The target was a putative polyketide cyclase from Streptomyces coelicolor.

Target sequence: MAGHTDNEITIAAPMELVWNMTNDIEKWPGLFSEYASVEVLGRDDDKVTFRLTMHPDADGKVWSWVSERVADPVTRTVRAQRVETGPFQYMNIVWEYAETAEGTVMRWTQDFAMKPDAPVDDAWMTDNINRNSRTQMALIRDRIEQAAGERRTASVLAD

Starting binder: MDLSKLSLRELIRIAKKNAKRLFGAKSEASSSEEEREFRALLVKIMKRAENEELDEGDRIAVRDFGYFFMNGYDDDER

Modelled complex:
Amino acid sequence: MAGHTDNEITIAAPMELVWNMTNDIEKWPGLFSEYASVEVLGRDDDKVTFRLTMHPDADGKVWSWVSERVADPVTRTVRAQRVETGPFQYMNIVWEYAETAEGTVMRWTQDFAMKPDAPVDDAWMTDNINRNSRTQMALIRDRIEQAAGERRTASVLAD
Amino acid sequence: MDLSKLSLRELIRIAKKNAKRLFGAKSEASSSEEEREFRALLVKIMKRAENEELDEGDRIAVRDFGYFFMNGYDDDER
């Protein structure tokens, strides 16, 4: 059976700030703890093709892959997929954003299948991705909420 | 083998080594027992990571272990 993940978090910040900070991919190294760099390889209409590069692991290996994404600010939805799929047959990602009374809900869904010759199965990878997504979403929330607080403080001082 | 006495980082190192051996080239020498043992080790690692109070080194090791499998683990398949 293929893998599916669905995680969400509420961020106490305005939609525009959440959307802008999470979709400014060249600043992702300051937002995601695990990415060392993002390189935009091309833009074709609203589609961005980019290379993600991790920090080196304990053996000094550096992992990198190409993905593409389309961000639609009207629907507040992002659709993305791996171009360099590695051990995945496919990896498809949707980000959805909704306003609430408490702030902005950011929801990440991922649909994937591991290649038959991969060392891990869909179930193990589902658990891995859920764990990583929950950790990353919490860090992102904290960073965005800090940015929101700094903007409120700067506005007060400017008066 | 009593894996309960090994540190999380030692388990991860063993699992990565076994993954490369079993899946890094055609694994005509592997047995269903070896693959079952490998999969049991994968489950054990994730259970220990869930249980708790990982120090920073263990947290990084678990994160990187997940990415090892997301990115082709060394993809030398020959």

All structures and outcomes here are computed predictions, not laboratory measurements.

With Y to A at position 67 and D to E at position 75 applied to the binder, predicted binding went up slightly. The tyrosine, in helix 3, had hydrogen-bonded to target E34 and N132 and rested against M54 and W65. Alanine kept only the M54 contact, while the new loop glutamate grazed target K61. The contacts did not explain the gain, but this mutant became the running best.

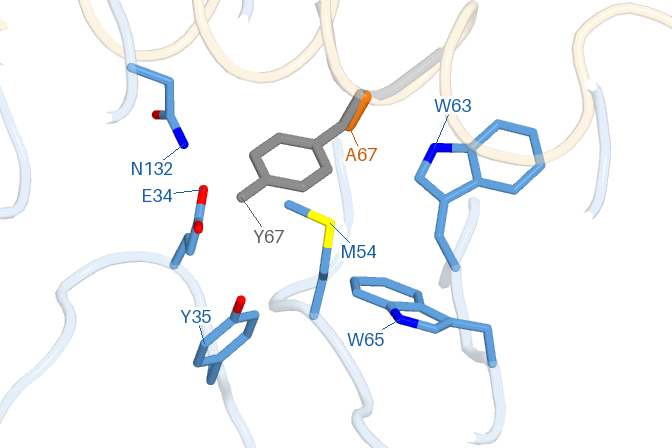
Y to A at position 67, with the old side chain gray, the new one orange, and target E34, Y35, M54, W63, W65 and N132 blue. These views use one predicted model apiece and draw its polar contacts as dashes; a bond that most other predictions lack is treated as absent in the text.

Scoring placed M to Q at position 46 with A to S at position 67 below the running best. In helix 2, methionine had lain against target W124 and N128, whereas glutamine hydrogen-bonded to the W124 backbone and to D127. Serine still touched target M54. Binder E50 gained a salt bridge to target R131 but also sat close to target D127, a possible source of repulsion.

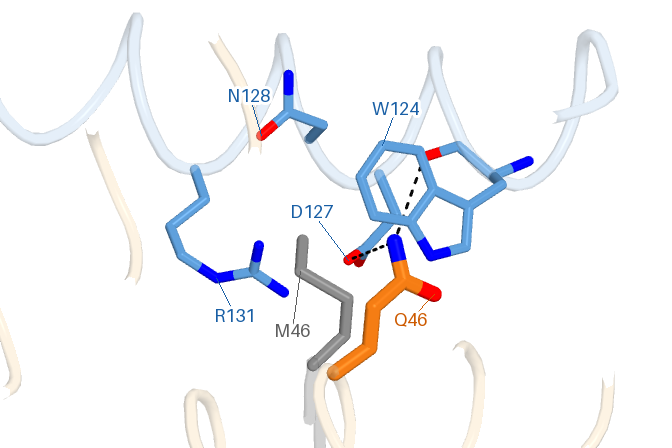
M to Q at position 46, beside target W124, D127, N128 and R131.

M to Q at position 46 with E to N at position 50 appeared beneficial to predicted binding, and both were carried forward. Glutamine made the same hydrogen bonds as in the previous mutant. A turn along helix 2, where glutamate had only brushed target R131, asparagine hydrogen-bonded to both D127 and R131. A neutral amide probably suited these oppositely charged neighbours better than an acid did.

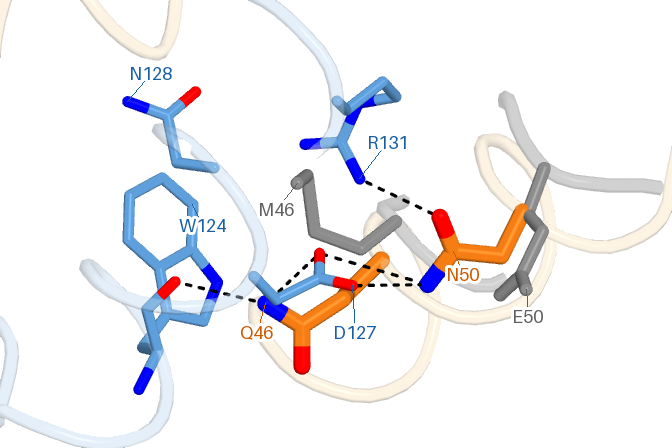
M to Q at position 46 and E to N at position 50, with target W124, D127, N128 and R131.

The model estimated that A to P at position 29 with A to S at position 67 left binding about the same, so neither was kept. Loop position 29 had no lasting target contact either way, and serine met target M54 as alanine had. Serine alone therefore seemed an unlikely cause of the earlier drop.

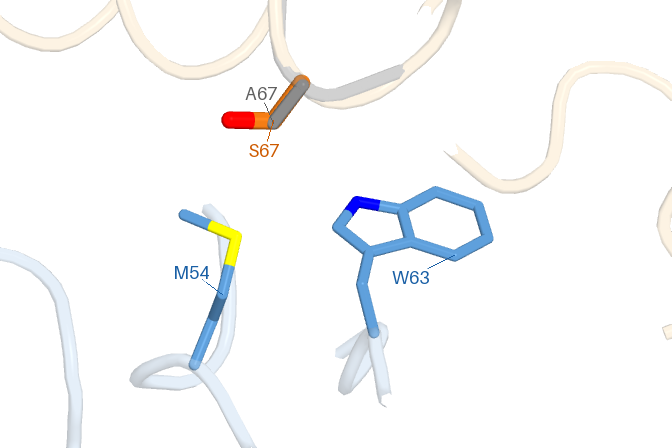
A to S at position 67, near target M54 and W63.

When N to H at position 50 and E to D at position 75 were applied, predicted binding stayed flat and the running best stood. Histidine gave up the hydrogen bonds to target D127 and R131, while aspartate turned a simple contact with target K61 into a salt bridge. The effects may have cancelled, or removing the acid at position 50 may have mattered more than adding hydrogen bonds.

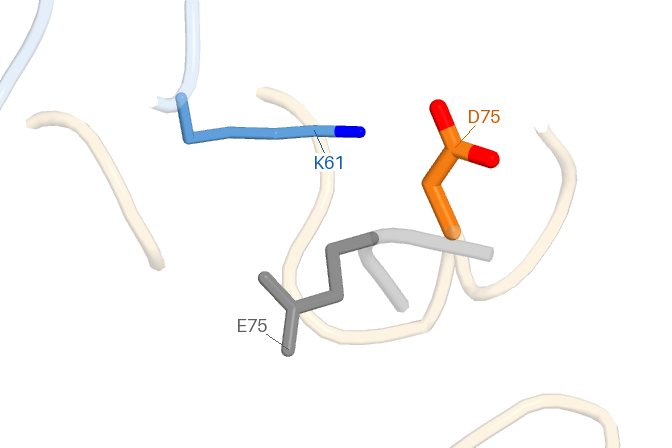
E to D at position 75 near target K61, with the old binder laid onto the new pose.

F to L at position 69 with N to F at position 71 scored far below the running best. Leucine still reached target P119, V120 and W124. Asparagine had sat against target W63 and W65 and hydrogen-bonded to R82; phenylalanine kept those neighbours but could not make that bond. The backbone bond from binder M70 to target R82 also disappeared, so losing this polar anchor on helix 3 was a plausible cause.

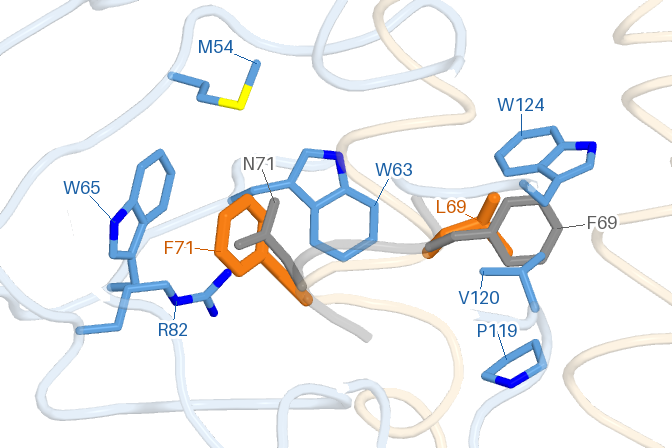
F to L at position 69 and N to F at position 71, among target M54, W63, W65, R82, P119, V120 and W124.

V to A at position 43 with M to E at position 70 appeared slightly helpful to predicted binding and gave the new running best. Position 43, in helix 2, made no stable target contact. Glutamate preserved methionine's contacts with target F88 and M125 and its backbone bond to R82, and added a hydrogen bond to N128. Its carbon stem and polar tip seemed to suit this mixed surface. Binder R63 also gained a salt bridge to target E34 and a hydrogen bond to N132, though neither replacement could be credited alone.

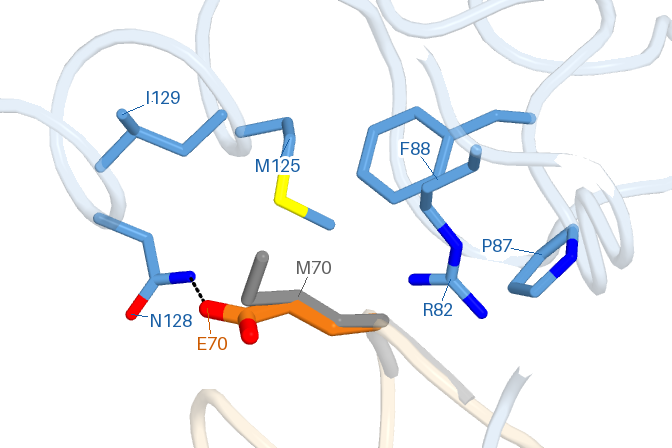
M to E at position 70, with target R82, P87, F88, M125, N128 and I129.

By the model's estimate, S to K at position 4 with L to A at position 11 made little difference to binding, and neither was retained. These positions, in a loop and helix 1 respectively, did not engage the target before or after. Elsewhere, binder K16 lost its salt bridge to target D57, while binder D74 gained one to target K61.

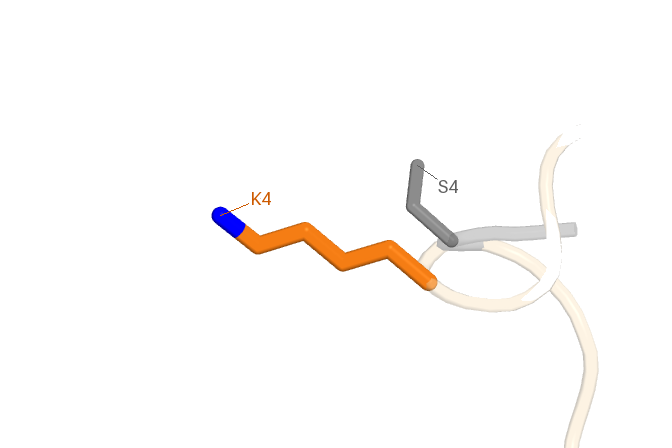
S to K at position 4, with no target residue close enough to draw.

With Q to Y at position 46 and E to F at position 70, predicted binding fell sharply. Tyrosine hydrogen-bonded to target N128 in place of glutamine's bonds to W124 and D127, and binder N50 lost its bond to target D127 too. Phenylalanine reached further, touching target W65, M91 and I129, but gave up glutamate's bond to N128. The extra hydrophobic contact apparently did not make up for the disrupted polar network.

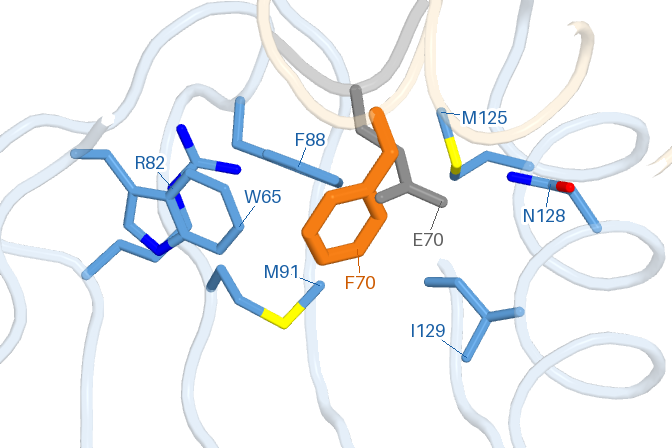
E to F at position 70, among target W65, R82, F88, M91, M125, N128 and I129.

Scoring put F to V at position 23 with N to I at position 50 far beneath the running best. The helix 1 phenylalanine had leaned on target P119, which valine did not reach, and binder F38 lost hold of the same proline. Isoleucine touched target D127, but its side chain could not hydrogen-bond to D127 or R131. Since histidine had been tolerated there without those bonds, the losses at target P119 looked the likelier cause.

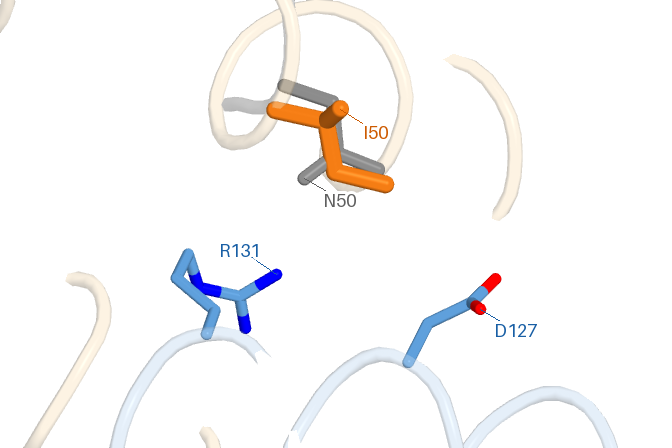
N to I at position 50, beside target D127 and R131.

F to L at position 23 with F to N at position 65 appeared severely detrimental to predicted binding. The rings had rested on target P119 and W124, respectively. The model could not place this mutant reliably, so its contacts were unknown, but it may have lost too much hydrophobic support.

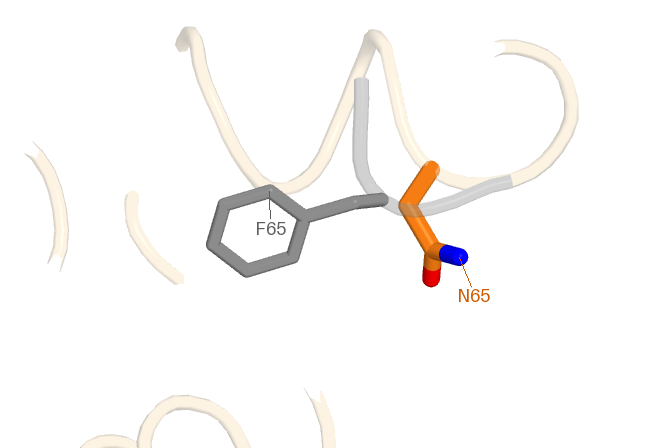
F to N at position 65, with the old binder laid onto the new pose and no target residue close enough to draw.

The model estimated that R to L at position 63 with G to M at position 66 greatly diminished binding. In helix 3, arginine had bonded to target E34 and N132, and glycine had skimmed W124 and N128. No trustworthy arrangement emerged for the mutant. Leucine could not supply arginine's polar bonds, and methionine may have been too large for glycine's space.

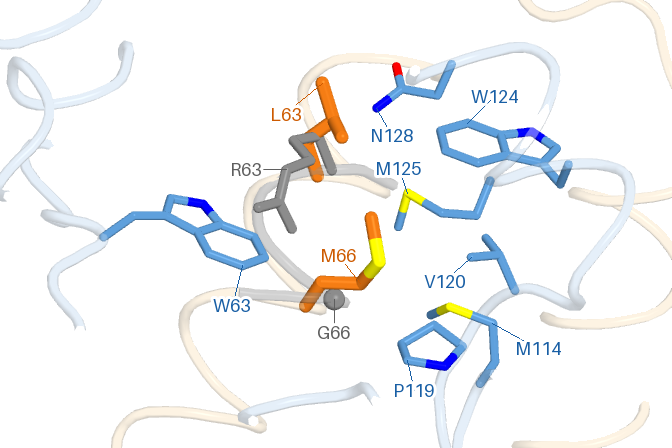
R to L at position 63 and G to M at position 66, with the old binder laid onto the new pose, near target W63, M114, P119, V120, W124, M125 and N128.

After F to M at position 69 and R to E at position 78, predicted binding held level, and the running best was unchanged. Methionine covered target P119, V120 and W124 as phenylalanine had, suggesting that a ring was not essential there. The terminal glutamate made marginal contact with target K61, where arginine had had no regular partner.

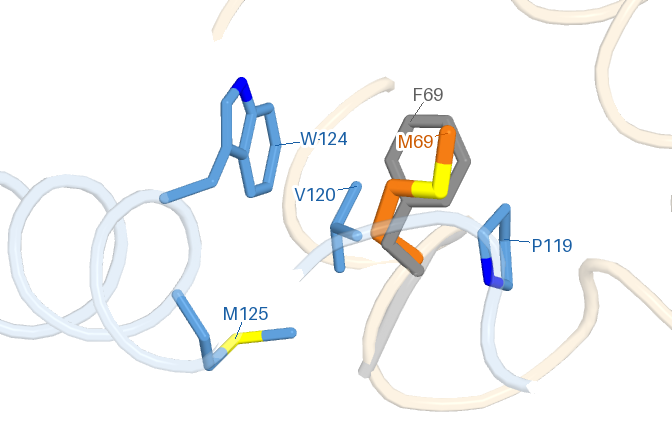
F to M at position 69, with target P119, V120, W124 and M125.

F to W at position 38 with N to A at position 71 ranked below the running best. Tryptophan, in helix 2, kept the contact with target P119 and added a hydrogen bond to its backbone. Alanine still touched target W63 but lost W65 and the bond to R82. This again pointed to a role for binder N71, without isolating it.

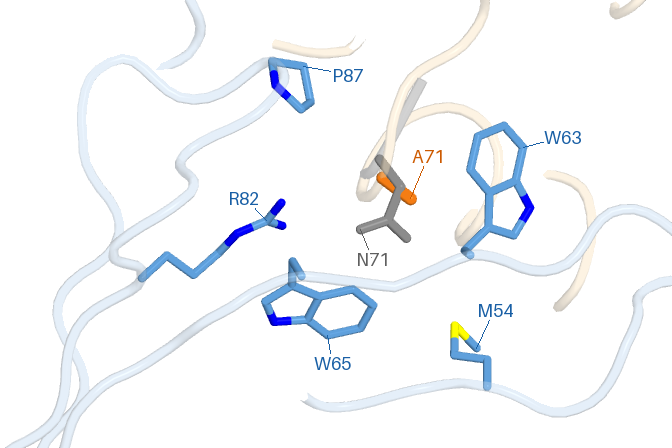
N to A at position 71, near target M54, W63, W65, R82 and P87.

Q to M at position 46 with E to F at position 70 appeared harmful to predicted binding. Methionine lay along target W124, D127, N128 and R131 without glutamine's hydrogen bonds. Phenylalanine again added contacts with target W65, M91 and I129 while losing the bond to N128. The drop was smaller than with tyrosine at position 46, suggesting that a flexible chain fitted there better than a bulky ring.

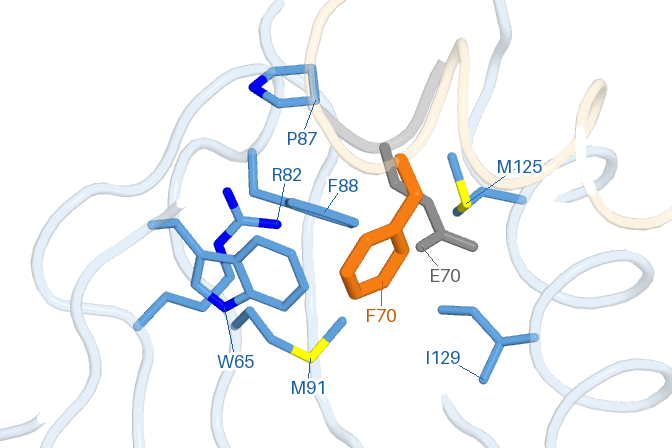
E to F at position 70, with target W65, R82, P87, F88, M91, M125 and I129.

The model predicted that D to I at position 64 with F to L at position 69 weakened binding drastically. Aspartate had touched target D57, and phenylalanine had covered P119, V120 and W124. The mutant's placement was too uncertain to explain the result. Both mutants carrying L69 had fared very poorly, so branched leucine might fit less well than methionine, although its partner replacements could have been responsible.

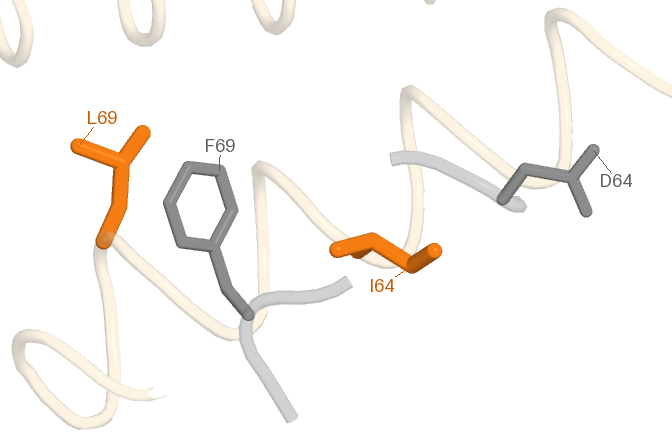
D to I at position 64 and F to L at position 69, with the old binder laid onto the new pose and no target residue close enough to draw.

With Q to M at position 46 and E to M at position 70, predicted binding went down. These starting residues kept their positions in contact with target W124 and with F88 and M125, respectively, but lacked the side-chain hydrogen bonds to W124, D127 and N128. Binder N50 also lost its bond to target R131, and binder R63 its salt bridge to target E34. The polar pair thus seemed to support a wider network.

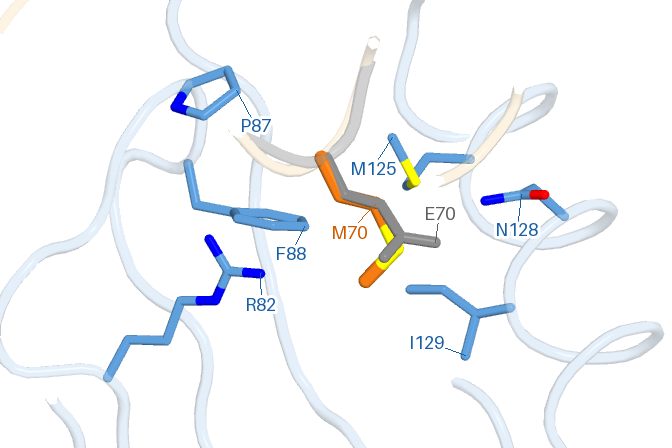
E to M at position 70, beside target R82, P87, F88, M125, N128 and I129.

The best design overall combined V to A at position 43, M to Q at position 46, E to N at position 50, Y to A at position 67, M to E at position 70 and D to E at position 75. It ranked far above the start, and its interface was predicted with confidence.

Final binder: MDLSKLSLRELIRIAKKNAKRLFGAKSEASSSEEEREFRALLAKIQKRANNEELDEGDRIAVRDFGAFFENGYDEDER

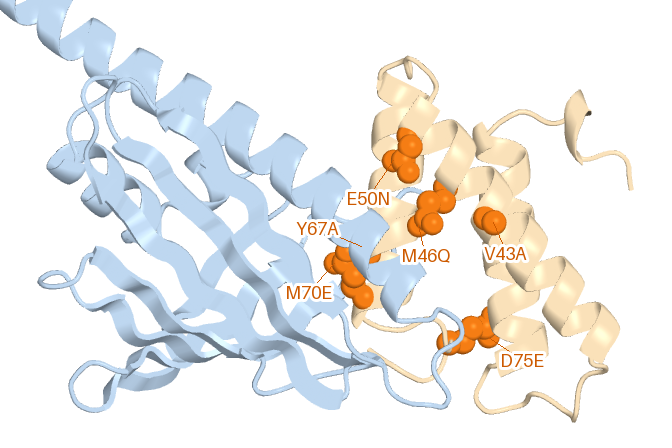
The whole final complex, with the target pale blue, the binder pale orange and side chains that differ from the start as orange spheres.

The predictions favored a hydrophobic patch bordered by hydrogen bonds, although paired replacements left individual contributions uncertain. Binder F23, F38, F65 and F69 covered the target surface formed by P119, V120 and W124, with methionine tolerated at position 69. Around that patch, the preferred side chains were neutral amides at binder positions 46 and 50 facing target D127 and R131, glutamate at 70 reaching target N128, asparagine at 71 bonding to target R82, and arginine at 63 pairing with target E34. Alanine or serine sufficed at binder position 67.

The predictions went against mutants that shrank binder F23 or F65, put leucine at 69, enlarged G66, or replaced the polar residues at 46, 50, 63, 64, 70 or 71 with hydrophobic ones, even when that added contact with the target.